The target is a YgjP-like metallopeptidase domain-containing protein from an Acidobacteriota bacterium.

Target sequence: MQLPLVFDENPNQNPNENPCSNENQHAERRTLNAEPTHVLFVRHPRARRYILRVGDDGTVRVTVPRWGSKREARDFANGQRAWIERHLARLVVDRARRPPQLSRDDIAAGMARAKRELPPRLRELAALNGLAVARVSIRNQRWRWGSCNRGGHICLNWQLVAMPEWVRDYVLIHELMHLKRMDHSPRFWKLVAAACPAYREARAWLRAARSS

Starting antibody Fv, with its heavy chain (HC) and light chain (LC) each numbered sequentially: VH: DVQLQESGPSLVKPSQTLSLTCSVTGDSIIGHNWSWIRKFPGNRLEYMGYVLINGITVYNPSLKSRISITRDTSKNQYYLDLNSVTTEDTATYYCANAPPQYWGQGTLVTVSA VL: DIVLTQSPATLSVTPGNSVSLSCRASQSLGDILHWYQQKSHESPRLLIKYAKKLESGIPSRFRGRGRGTRFRLSINSVETEDFGMYFCQQDLQITLTFGGGTKLEIK

Folding the sequences together gives this model.
């Protein structure tokens, strides 16, 4: 017998942004041991029909049109149960073949390595460019590779330790040049280009490496 | 001292899946991106693909429909699965980090009936 | 994808003579090109990073030069242990590629 669908109503929303202090840890909550499938309903003012989507994380979401009802949305999801079960089953097979997400201990080990390796390289590059770094922090950030505030505090993503040296160095130089200019004007990019001629290619490399 | 060792079958029949394991010692696999590279009998090297630290995979377009690279951080291992092999997949297979600096010793895999 | 074209495909040389191997890229790499050596029955070994930077433990008779689309690997006074395959490799793009290789063999 199939497990019942469990209907959840509320999506999340936007947290306060801080360039140097954000640390995220996502645990995969989805288990496949006969747990009910949770269906999230999201009302969208411009939607003209019910739309069912299964995300890469196993999240099942139904977009509800403005005129739609919760009862009709549940009926729609229930009518799509076989489709939902097939797609969730496909995700299970796909995950068994893909690397698992990093554990808390894996992230801690990577953070420790980054704290040993990134700050010395950052300070070396700073010295080569006549700059001094007041404070550097290593973070587990998902939305950026690095940041710099007006006080000269530079935050670096620990994942930089795995990148080619020339790509990692671009990120370090980018943040160092913010000690001279806090914008992304042509003058800022002129500073970056002088210290890192391949910066456009490094940006492209990093875009391709970003989590989807 | 980072050391890599390939393991798996030396003979695979056409249409089967070639499955290889790379065991990494001396360092955690978390600090690197990890790749598979093969050398054909004519001495040509082919970069097959790699898995990034964040789990994203980058595959050679010519192999994308057949290749899977996965890892198990708890065993400090990563894996190659190459589906639907033909005799043209006969090669010496190497594991390596990406960009390659540490290399395994290589394992010859022959695909024949 | 970036194509790396190595020439010649085979280079025969008497030990003691000097040689130069070519790698040409289909687009500018700046200096983001690396050289590998592979002797028979061995794994590839990194010789030179970033066109010109000799790796630790590599003999000084090896020298890299070039930037942009044209790169060369020179071996001054070739020794018997130098025979084997030589590959260039680029990591400017996230999709990595090797050149076709040059076989250095005894004349």
């Amino acid at each position: 017998m199939q497990l019942p669908l469990v209907f959840d109503e509320n999506p999340n929303q936007n947290p306060n942004e801080n360039p140097c202090s954000n640390e995220n840890q996502h645990a995969e909550r989805r288990t496949l041991n006969a747990e009910p499938t949770h269906v999230l309903f999201v009302r969208h003012p411009r939607a003209r029909r019910y739309i069912l989507r299964v995300g890469d994380d196993g999240t099942v979401r139904v977009t509800v049109p403005r005129w739609g009802s919760k009862r009709e949305a549940r009926d729609f999801a229930n009518g799509q149960r076989a489709w939902i079960e097939r797609h969730l089953a496909r995700l299970v097979v796909d995950r068994a073949r893909r690397p698992p997400q990093l554990s808390r201990d894996d992230i801690a080990a990577g953070m420790a390595r980054a704290k040993r390796e990134l700050p010395p390289r950052l300070r070396e590059l700073a010295a080569l460019n006549g700059l001094a770094v007041a404070r550097v922090s290593i973070r587990n950030q998902r939305w950026r590779w690095g940041s710099c505030n007006r006080g000269g505090h530079i935050c670096l993503n620990w994942q930089l330790v795995a990148m080619p040296e020339w790509v990692r160095d671009y990120v370090l130089i980018h943040e160092l040049m913010h000690l001279k200019r806090m914008d992304h004007s042509p003058r800022f990019w002129k500073l970056v280009a002088a210290a890192c001629p391949a910066y456009r290619e490094a940006r492209a490399w990093l875009r391709a490496a970003r989590s989807s | 001292d980072v050391q890599l060792q390939e393991s798996g079958p030396s003979l695979v029949k056409p249409s089967q899946t070639l499955s290889l394991t790379c065991s990494v010692t001396g360092d955690s696999i978390i600090g690197h991106n990890w790749s598979w590279i093969r050398k054909f009998p004519g001495n040509r090297l082919e970069y097959m693909g790699y898995v990034l630290i964040n789990g994203i995979t980058v595959y050679n377009p010519s192999l994308k429909s057949r290749i899977s690279i996965t890892r198990d951080t708890s065993k400090n291992q990563y894996y190659l699965d190459l589906n639907s092999v033909t005799t043209e997949d006969t090669a010496t297979y190497y594991c390596a980090n990406a960009p390659p600096q540490y290399w395994g010793q290589g394992t010859l895999v022959t695909v024949s009936a | 994808d970036i194509v790396l074209t190595q020439s010649p495909a085979t280079l025969s040389v008497t030990p003691g003579n000097s040689v130069s191997l070519s790698c040409r890229a289909s687009q500018s790499l700046g200096d983001i090109l690396h050289w590998y050596q592979q002797k028979s029955h061995e794994s590839p070994r990194l010789l030179i990073k970033y066109a010109k930077k000799l790796e630790s433990g590599i003999p000084s008779r090896f020298r890299g030069r070039g930037r942009g689309t044209r790169f060369r690997l020179s071996i001054n006074s070739v020794e018997t242990e130098d025979f084997g395959m030589y590959f260039c490799q680029q990591d400017l793009q996230i999709t990595l590629t090797f050149g076709g290789g040059t076989k250095l063999e005894i004349k």

All structures here are computed, and every change in binding reflects how a prediction model rates the variant's interface rather than a measurement.

## Step 1

The variant with HC I30L+G31R+L52Q and LC D91E ranks worse than the starting design. In CDR-H1, HC L30 stays against target D106 but trades W158 for A109. HC R31 makes a backbone hydrogen bond to target R113, yet brings its positive charge close to target R116, a plausible source of repulsion. HC Q52 moves from target A209 to A162, while LC E91 still hydrogen-bonds to target W166 and adds contact with P164. The starting design remains the parent sequence, on which the next variant is built.

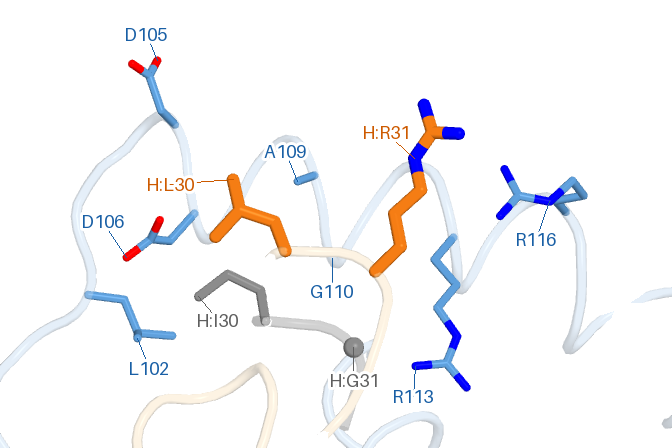
HC I30L+G31R near target D106, A109, R113 and R116, with old side chains gray, new ones orange and target residues blue. Throughout, dashed lines are the polar contacts of just the one model drawn; only those that persist from model to model count as bonds in the text.

## Step 2

Predicted affinity is far lower with HC S28D+G31E and LC L92F+I94R. Some new contacts look attractive: HC E31 forms a salt bridge with target R116, and LC R94 adds a hydrogen bond to target S212. However, LC F92 in CDR-L3 loses the leucine's contact with target W166, and as the antibody repositions, HC I30 leaves target W158. The polar gains may not repay the lost packing against these tryptophans.

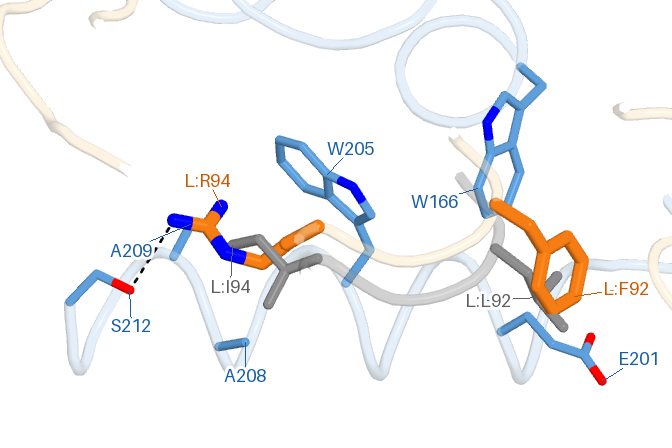
LC L92F+I94R with target W166, E201, W205 and S212.

## Step 3

On its own, LC I94T comes out behind in the prediction. Threonine meets the same target residues as the CDR-L3 isoleucine: W205, A208 and A209. Elsewhere, HC L52 loses target A209 and LC D91 loses its hydrogen bond to target W166, so the cost of the smaller, more polar side chain may be indirect.

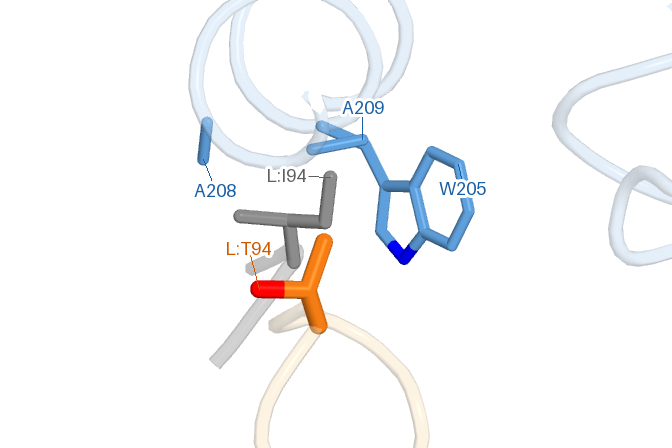
LC I94T beside target W205, A208 and A209.

## Step 4

HC I30R+Y50M with LC I32V+L92Y gives a poorer predicted binder. HC R30 forms a salt bridge with target D106 but gives up W158, and framework residue HC T73 loses its own hydrogen bond to that aspartate. HC M50 lacks the tyrosine's faint contact with target W205, while both LC replacements keep their partners. The salt bridge seems to replace existing interactions more than add to them.

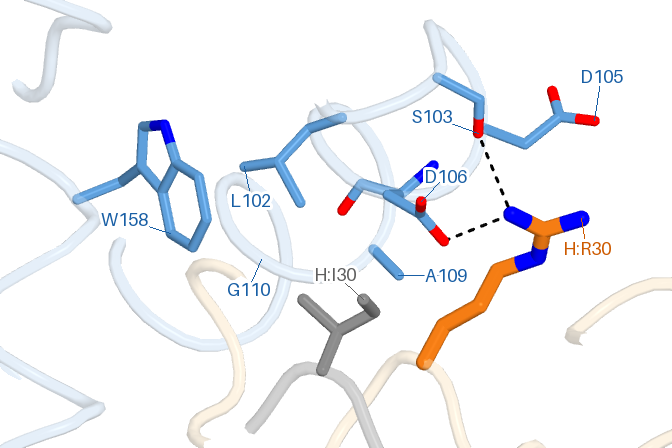
HC I30R among target D105, D106, A109 and W158.

## Step 5

Combining HC I53L+A98S with LC I32L+I94Y is predicted to be severely damaging. In the parent sequence, HC I53 rests against target W158, Q159 and A162, LC I32 against target W166, and LC I94 against the target helix bearing W205. Reshaping all of these isoleucines may spoil the fit, but the variant cannot be placed reliably, so there are no new contacts to explain the result.

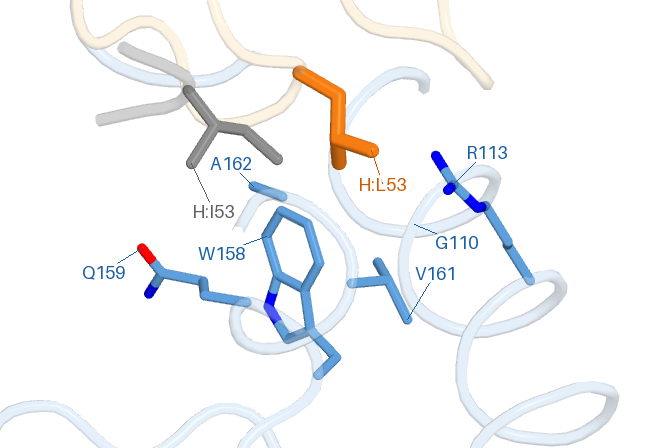
HC I53L with target W158, Q159, V161 and A162.

## Step 6

HC T57I, a single substitution in CDR-H2, ranks better. The threonine has no lasting contact with the target, and isoleucine only grazes target S212, so direct contact explains little. The benefit may come from the way the antibody resettles: HC I30 leaves target W158 for D105 and A109, HC L52 moves from target A209 to A162, and HC I53 releases target Q159. This variant becomes the parent sequence.

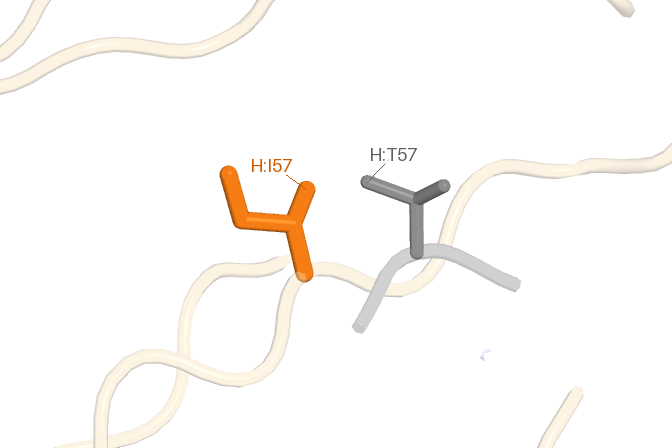
HC T57I, with no target residue near enough to be drawn.

## Step 7

With HC L52F+I56L and LC L92M+I94P, the design falls far behind in the prediction. The bulkier HC F52 leaves target A162 for W205 and A209, and HC L56 retains only a trace of the isoleucine's contact with target A209. Both LC positions keep their partners, although proline restricts the backbone and could strain CDR-L3. Either altered loop might account for the loss.

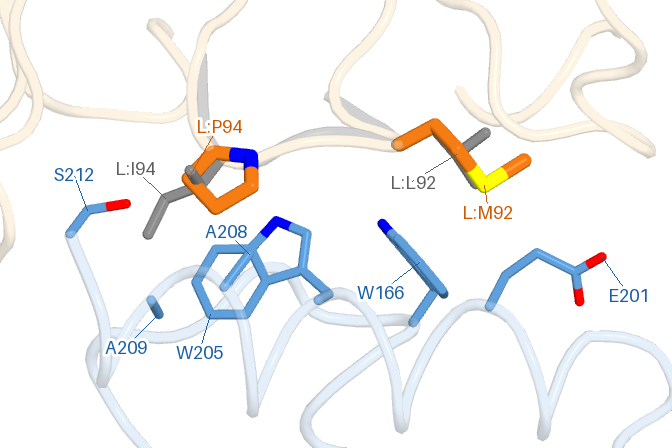
LC L92M+I94P with target W166, E201, W205, A208 and A209.

## Step 8

HC N33F alone makes a much poorer predicted binder. The CDR-H1 asparagine hydrogen-bonds to the backbone of target A162. Phenylalanine lies against target A162, M163 and W205, but its ring cannot make that bond. The antibody also moves, separating HC L52 from target A162 and HC I53 from target V161. A compact, well-placed polar group appears to be worth more here than a larger hydrophobic surface.

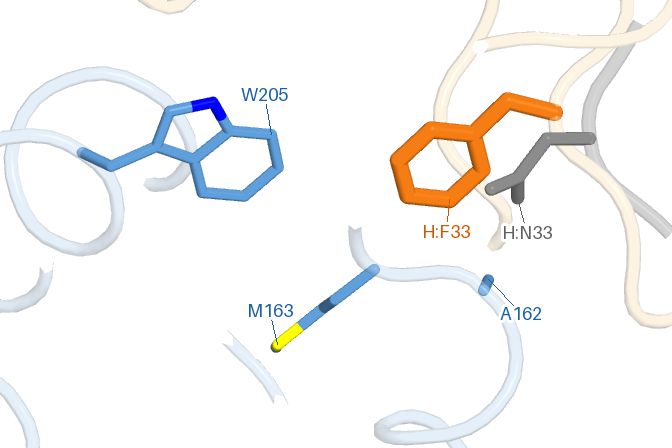
HC N33F with target A162, M163 and W205, the old binder laid onto the new pose.

## Step 9

LC I94T, now in a parent sequence carrying HC I57, is predicted to be tolerated, with essentially no change in rank. Threonine again keeps target W205, A208 and A209, and this time nothing is lost elsewhere. The contrast with step 3 suggests that a substitution's cost depends on how the rest of the antibody sits. The parent sequence keeps its isoleucine.

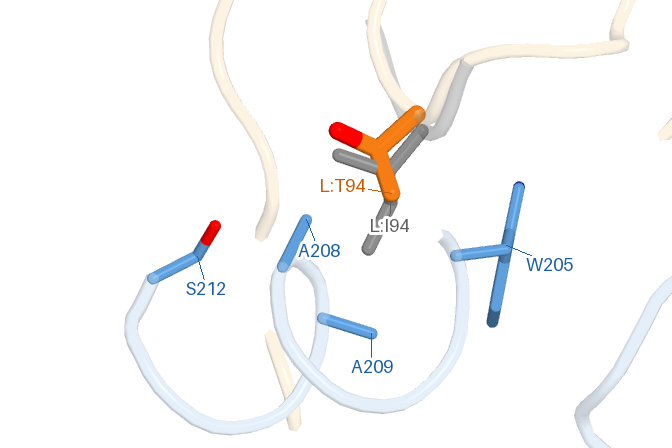
LC I94T near target W205, A208, A209 and S212.

## Step 10

Introducing asparagines through HC I30N+G55N and LC Y50N+I94N lowers predicted affinity sharply. HC N30, HC N55 and LC N94 hydrogen-bond to target D106, the P100 backbone and W205, respectively. Yet HC N30 loses target D105 and A109, LC N94 loses target A208 and A209, and LC N50 no longer holds target W166. Polar groups must shed water to pair up, so the new bonds probably return too little to offset the missing packing.

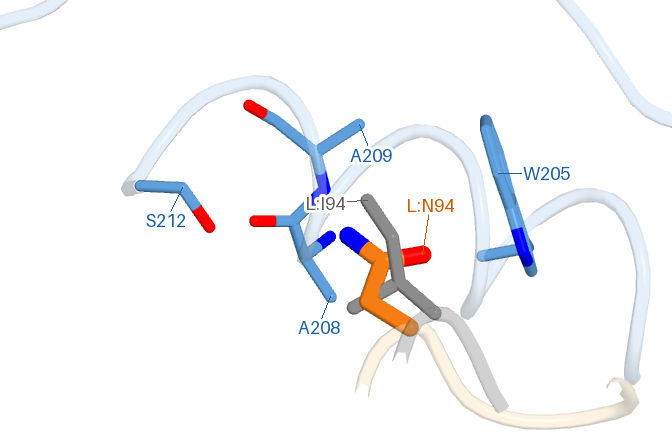
LC I94N beside target W205, A208, A209 and S212.

## Step 11

The single substitution LC Y50L ranks worse. This CDR-L2 tyrosine both leans on target W166 and hydrogen-bonds to its backbone. Leucine preserves the nonpolar contact but cannot supply the bond. With no other contacts changing, the likely reading is that this site prefers the reach and hydroxyl group of tyrosine.

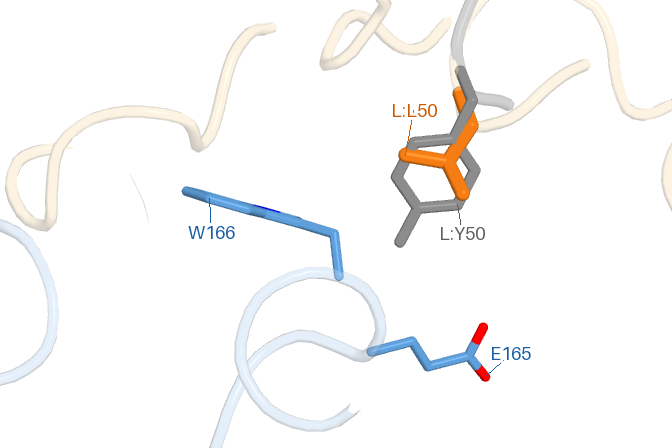
LC Y50L next to target E165 and W166.

## Step 12

HC G55L+V58F with LC K52S+I94T comes out ahead in the prediction. In CDR-H2, HC L55 settles against target L102, which glycine only skims. HC F58 covers target W205, A208 and A209, whereas valine merely brushes S212. LC T94 keeps only target W205, and position 52 of the LC stays off the target. The added hydrophobic contact plausibly drives the gain, with phenylalanine taking over surface from LC I94, though neither HC substitution is tested alone. All four enter the parent sequence.

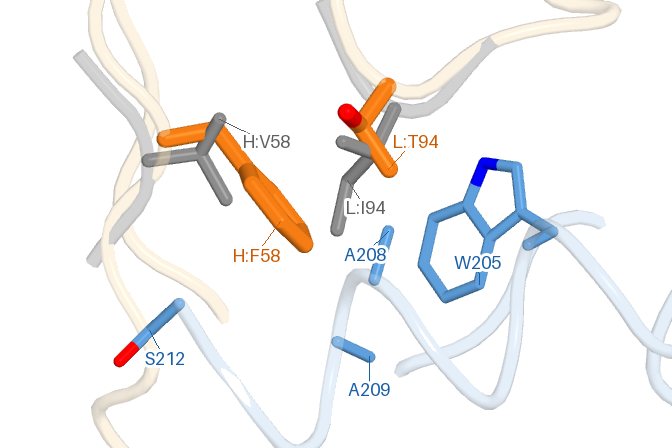
LC I94T and HC V58F with target W205, A208, A209 and S212.

## Step 13

The combination of HC I53E+N54D+F58I and LC I32L ranks far worse. In the parent sequence, HC I53 sits on a nonpolar patch of target W158, V161 and A162, and HC N54 hydrogen-bonds to target Q159. Burying adjacent carboxylates there would probably be costly, and the HC F58 ring is removed as well. This reasoning rests on the old contacts alone, since the variant yields no dependable binding arrangement.

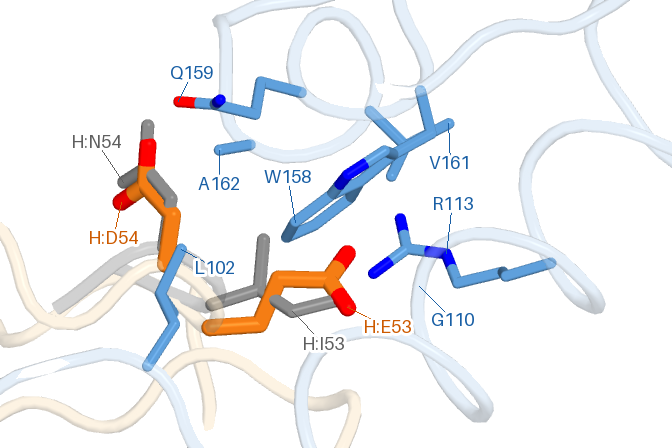
HC I53E+N54D with target W158, Q159, V161 and A162, the variant laid onto the earlier design's pose.

## Step 14

Predicted affinity is higher with HC G31N and LC G30Y+T95N+L96P. Where glycine offers no stable contact, LC Y30 extends from CDR-L1 onto target P197, A198 and E201 and hydrogen-bonds to the glutamate. Tyrosine suits such a mixed surface, with a ring for the nonpolar residues and a hydroxyl for the carboxylate. HC N31 loses a backbone hydrogen bond to target R113, and LC N95 and P96 do not engage the target. The tyrosine is the most visible explanation, but its share is not isolated. All four substitutions are carried forward.

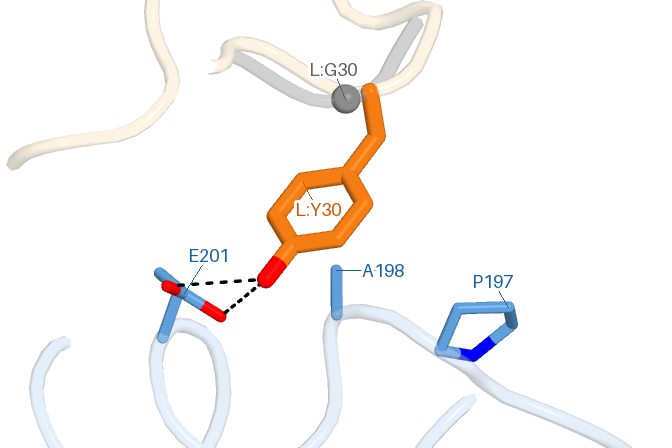
LC G30Y with target P197, A198 and E201.

## Step 15

HC N33S+Y50F+F58A together with LC I32W is predicted to be highly damaging. The shorter HC S33 loses the hydrogen bond to the target A162 backbone, and HC A58 gives up target W205, A208 and A209. LC W32 adds target A198 while keeping W166, but may crowd its neighbors: LC Y50 no longer rests on target W166, and LC K49 loses its salt bridge to target E165. Any of these losses could contribute.

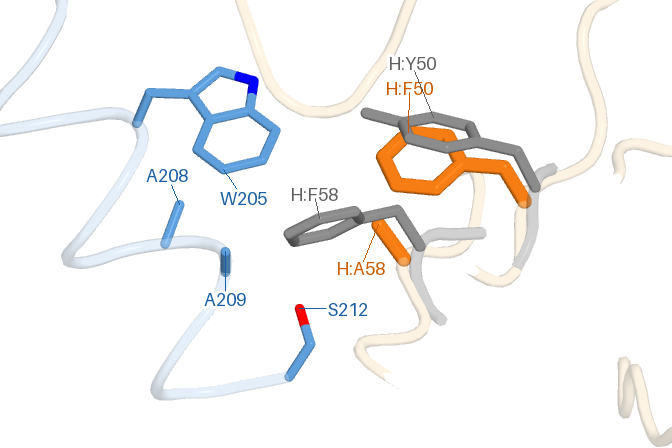
HC Y50F+F58A near target W205, A208, A209 and S212.

## Step 16

The design with HC N31G+N54L+I56V and LC T94S is a poorer predicted binder. HC G31 recovers its backbone hydrogen bond to target R113, and HC V56 keeps target A209. HC L54 touches target W145 and Q159 but cannot hydrogen-bond to the glutamine as asparagine does, while LC S94 scarcely reaches target W205. The missing bond and thinner packing may outweigh the gains.

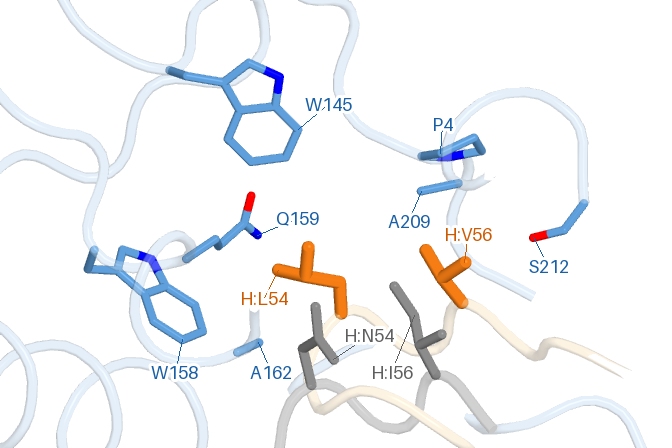
HC N54L+I56V with target W145, W158, Q159 and A209.

## Step 17

LC Y30W leaves predicted affinity about the same. Tryptophan still covers target P197 and A198 and hydrogen-bonds to E201, though it no longer lies against that glutamate. Either aromatic side chain, each carrying a hydrogen-bond donor, seems to serve. The parent sequence keeps tyrosine.

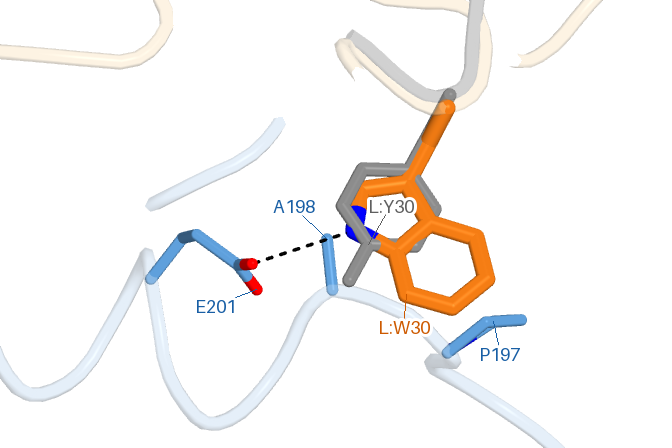
LC Y30W beside target P197, A198 and E201.

## The final design and what the target favors

The best design is the one from step 14, which ranks far better than the start and has a confidently predicted interface. It carries HC G31N+G55L+T57I+V58F and LC G30Y+K52S+I94T+T95N+L96P.

Final sequence: VH: DVQLQESGPSLVKPSQTLSLTCSVTGDSIINHNWSWIRKFPGNRLEYMGYVLINLIIFYNPSLKSRISITRDTSKNQYYLDLNSVTTEDTATYYCANAPPQYWGQGTLVTVSA VL: DIVLTQSPATLSVTPGNSVSLSCRASQSLYDILHWYQQKSHESPRLLIKYASKLESGIPSRFRGRGRGTRFRLSINSVETEDFGMYFCQQDLQTNPTFGGGTKLEIK

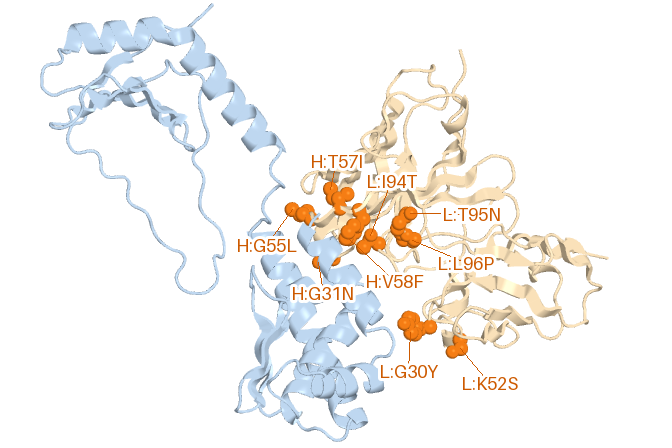
The whole final complex, with the target pale blue, the binder pale orange and side chains that differ from the start as orange spheres.

The predictions favor a largely hydrophobic CDR-H2: HC L52 and I53 on the target patch of W158, V161 and A162, HC L55 on target L102, and HC I56 and an aromatic HC F58 along the target helix bearing W205, A208 and A209. Isoleucine is preferred to threonine at HC 57, apparently for indirect reasons. Aliphatic side chains also serve at HC I30, against target D105, D106 and A109, and at LC I32 and L92, around target W166. At LC 94, isoleucine fits against target W205, as does threonine once HC I57 is present.

Around this packing, the predictions favor precisely placed polar groups. The clearest cases are asparagine at HC 33, bonding to the target A162 backbone, and tyrosine at LC 50, beside target W166. HC N54 pairs with target Q159, and tyrosine or tryptophan at LC 30 reaches target P197, A198 and E201. Framework residues HC R71 and LC K49 form salt bridges with target D106 and E165, respectively, although neither position is varied.

The predictions disfavor replacing HC N33 or LC Y50 with a nonpolar side chain. Less directly, since the evidence comes from combined substitutions, they argue against acidic residues at HC 53 and 54, shrinking HC F58, and giving up established packing to gain a salt bridge or hydrogen bond.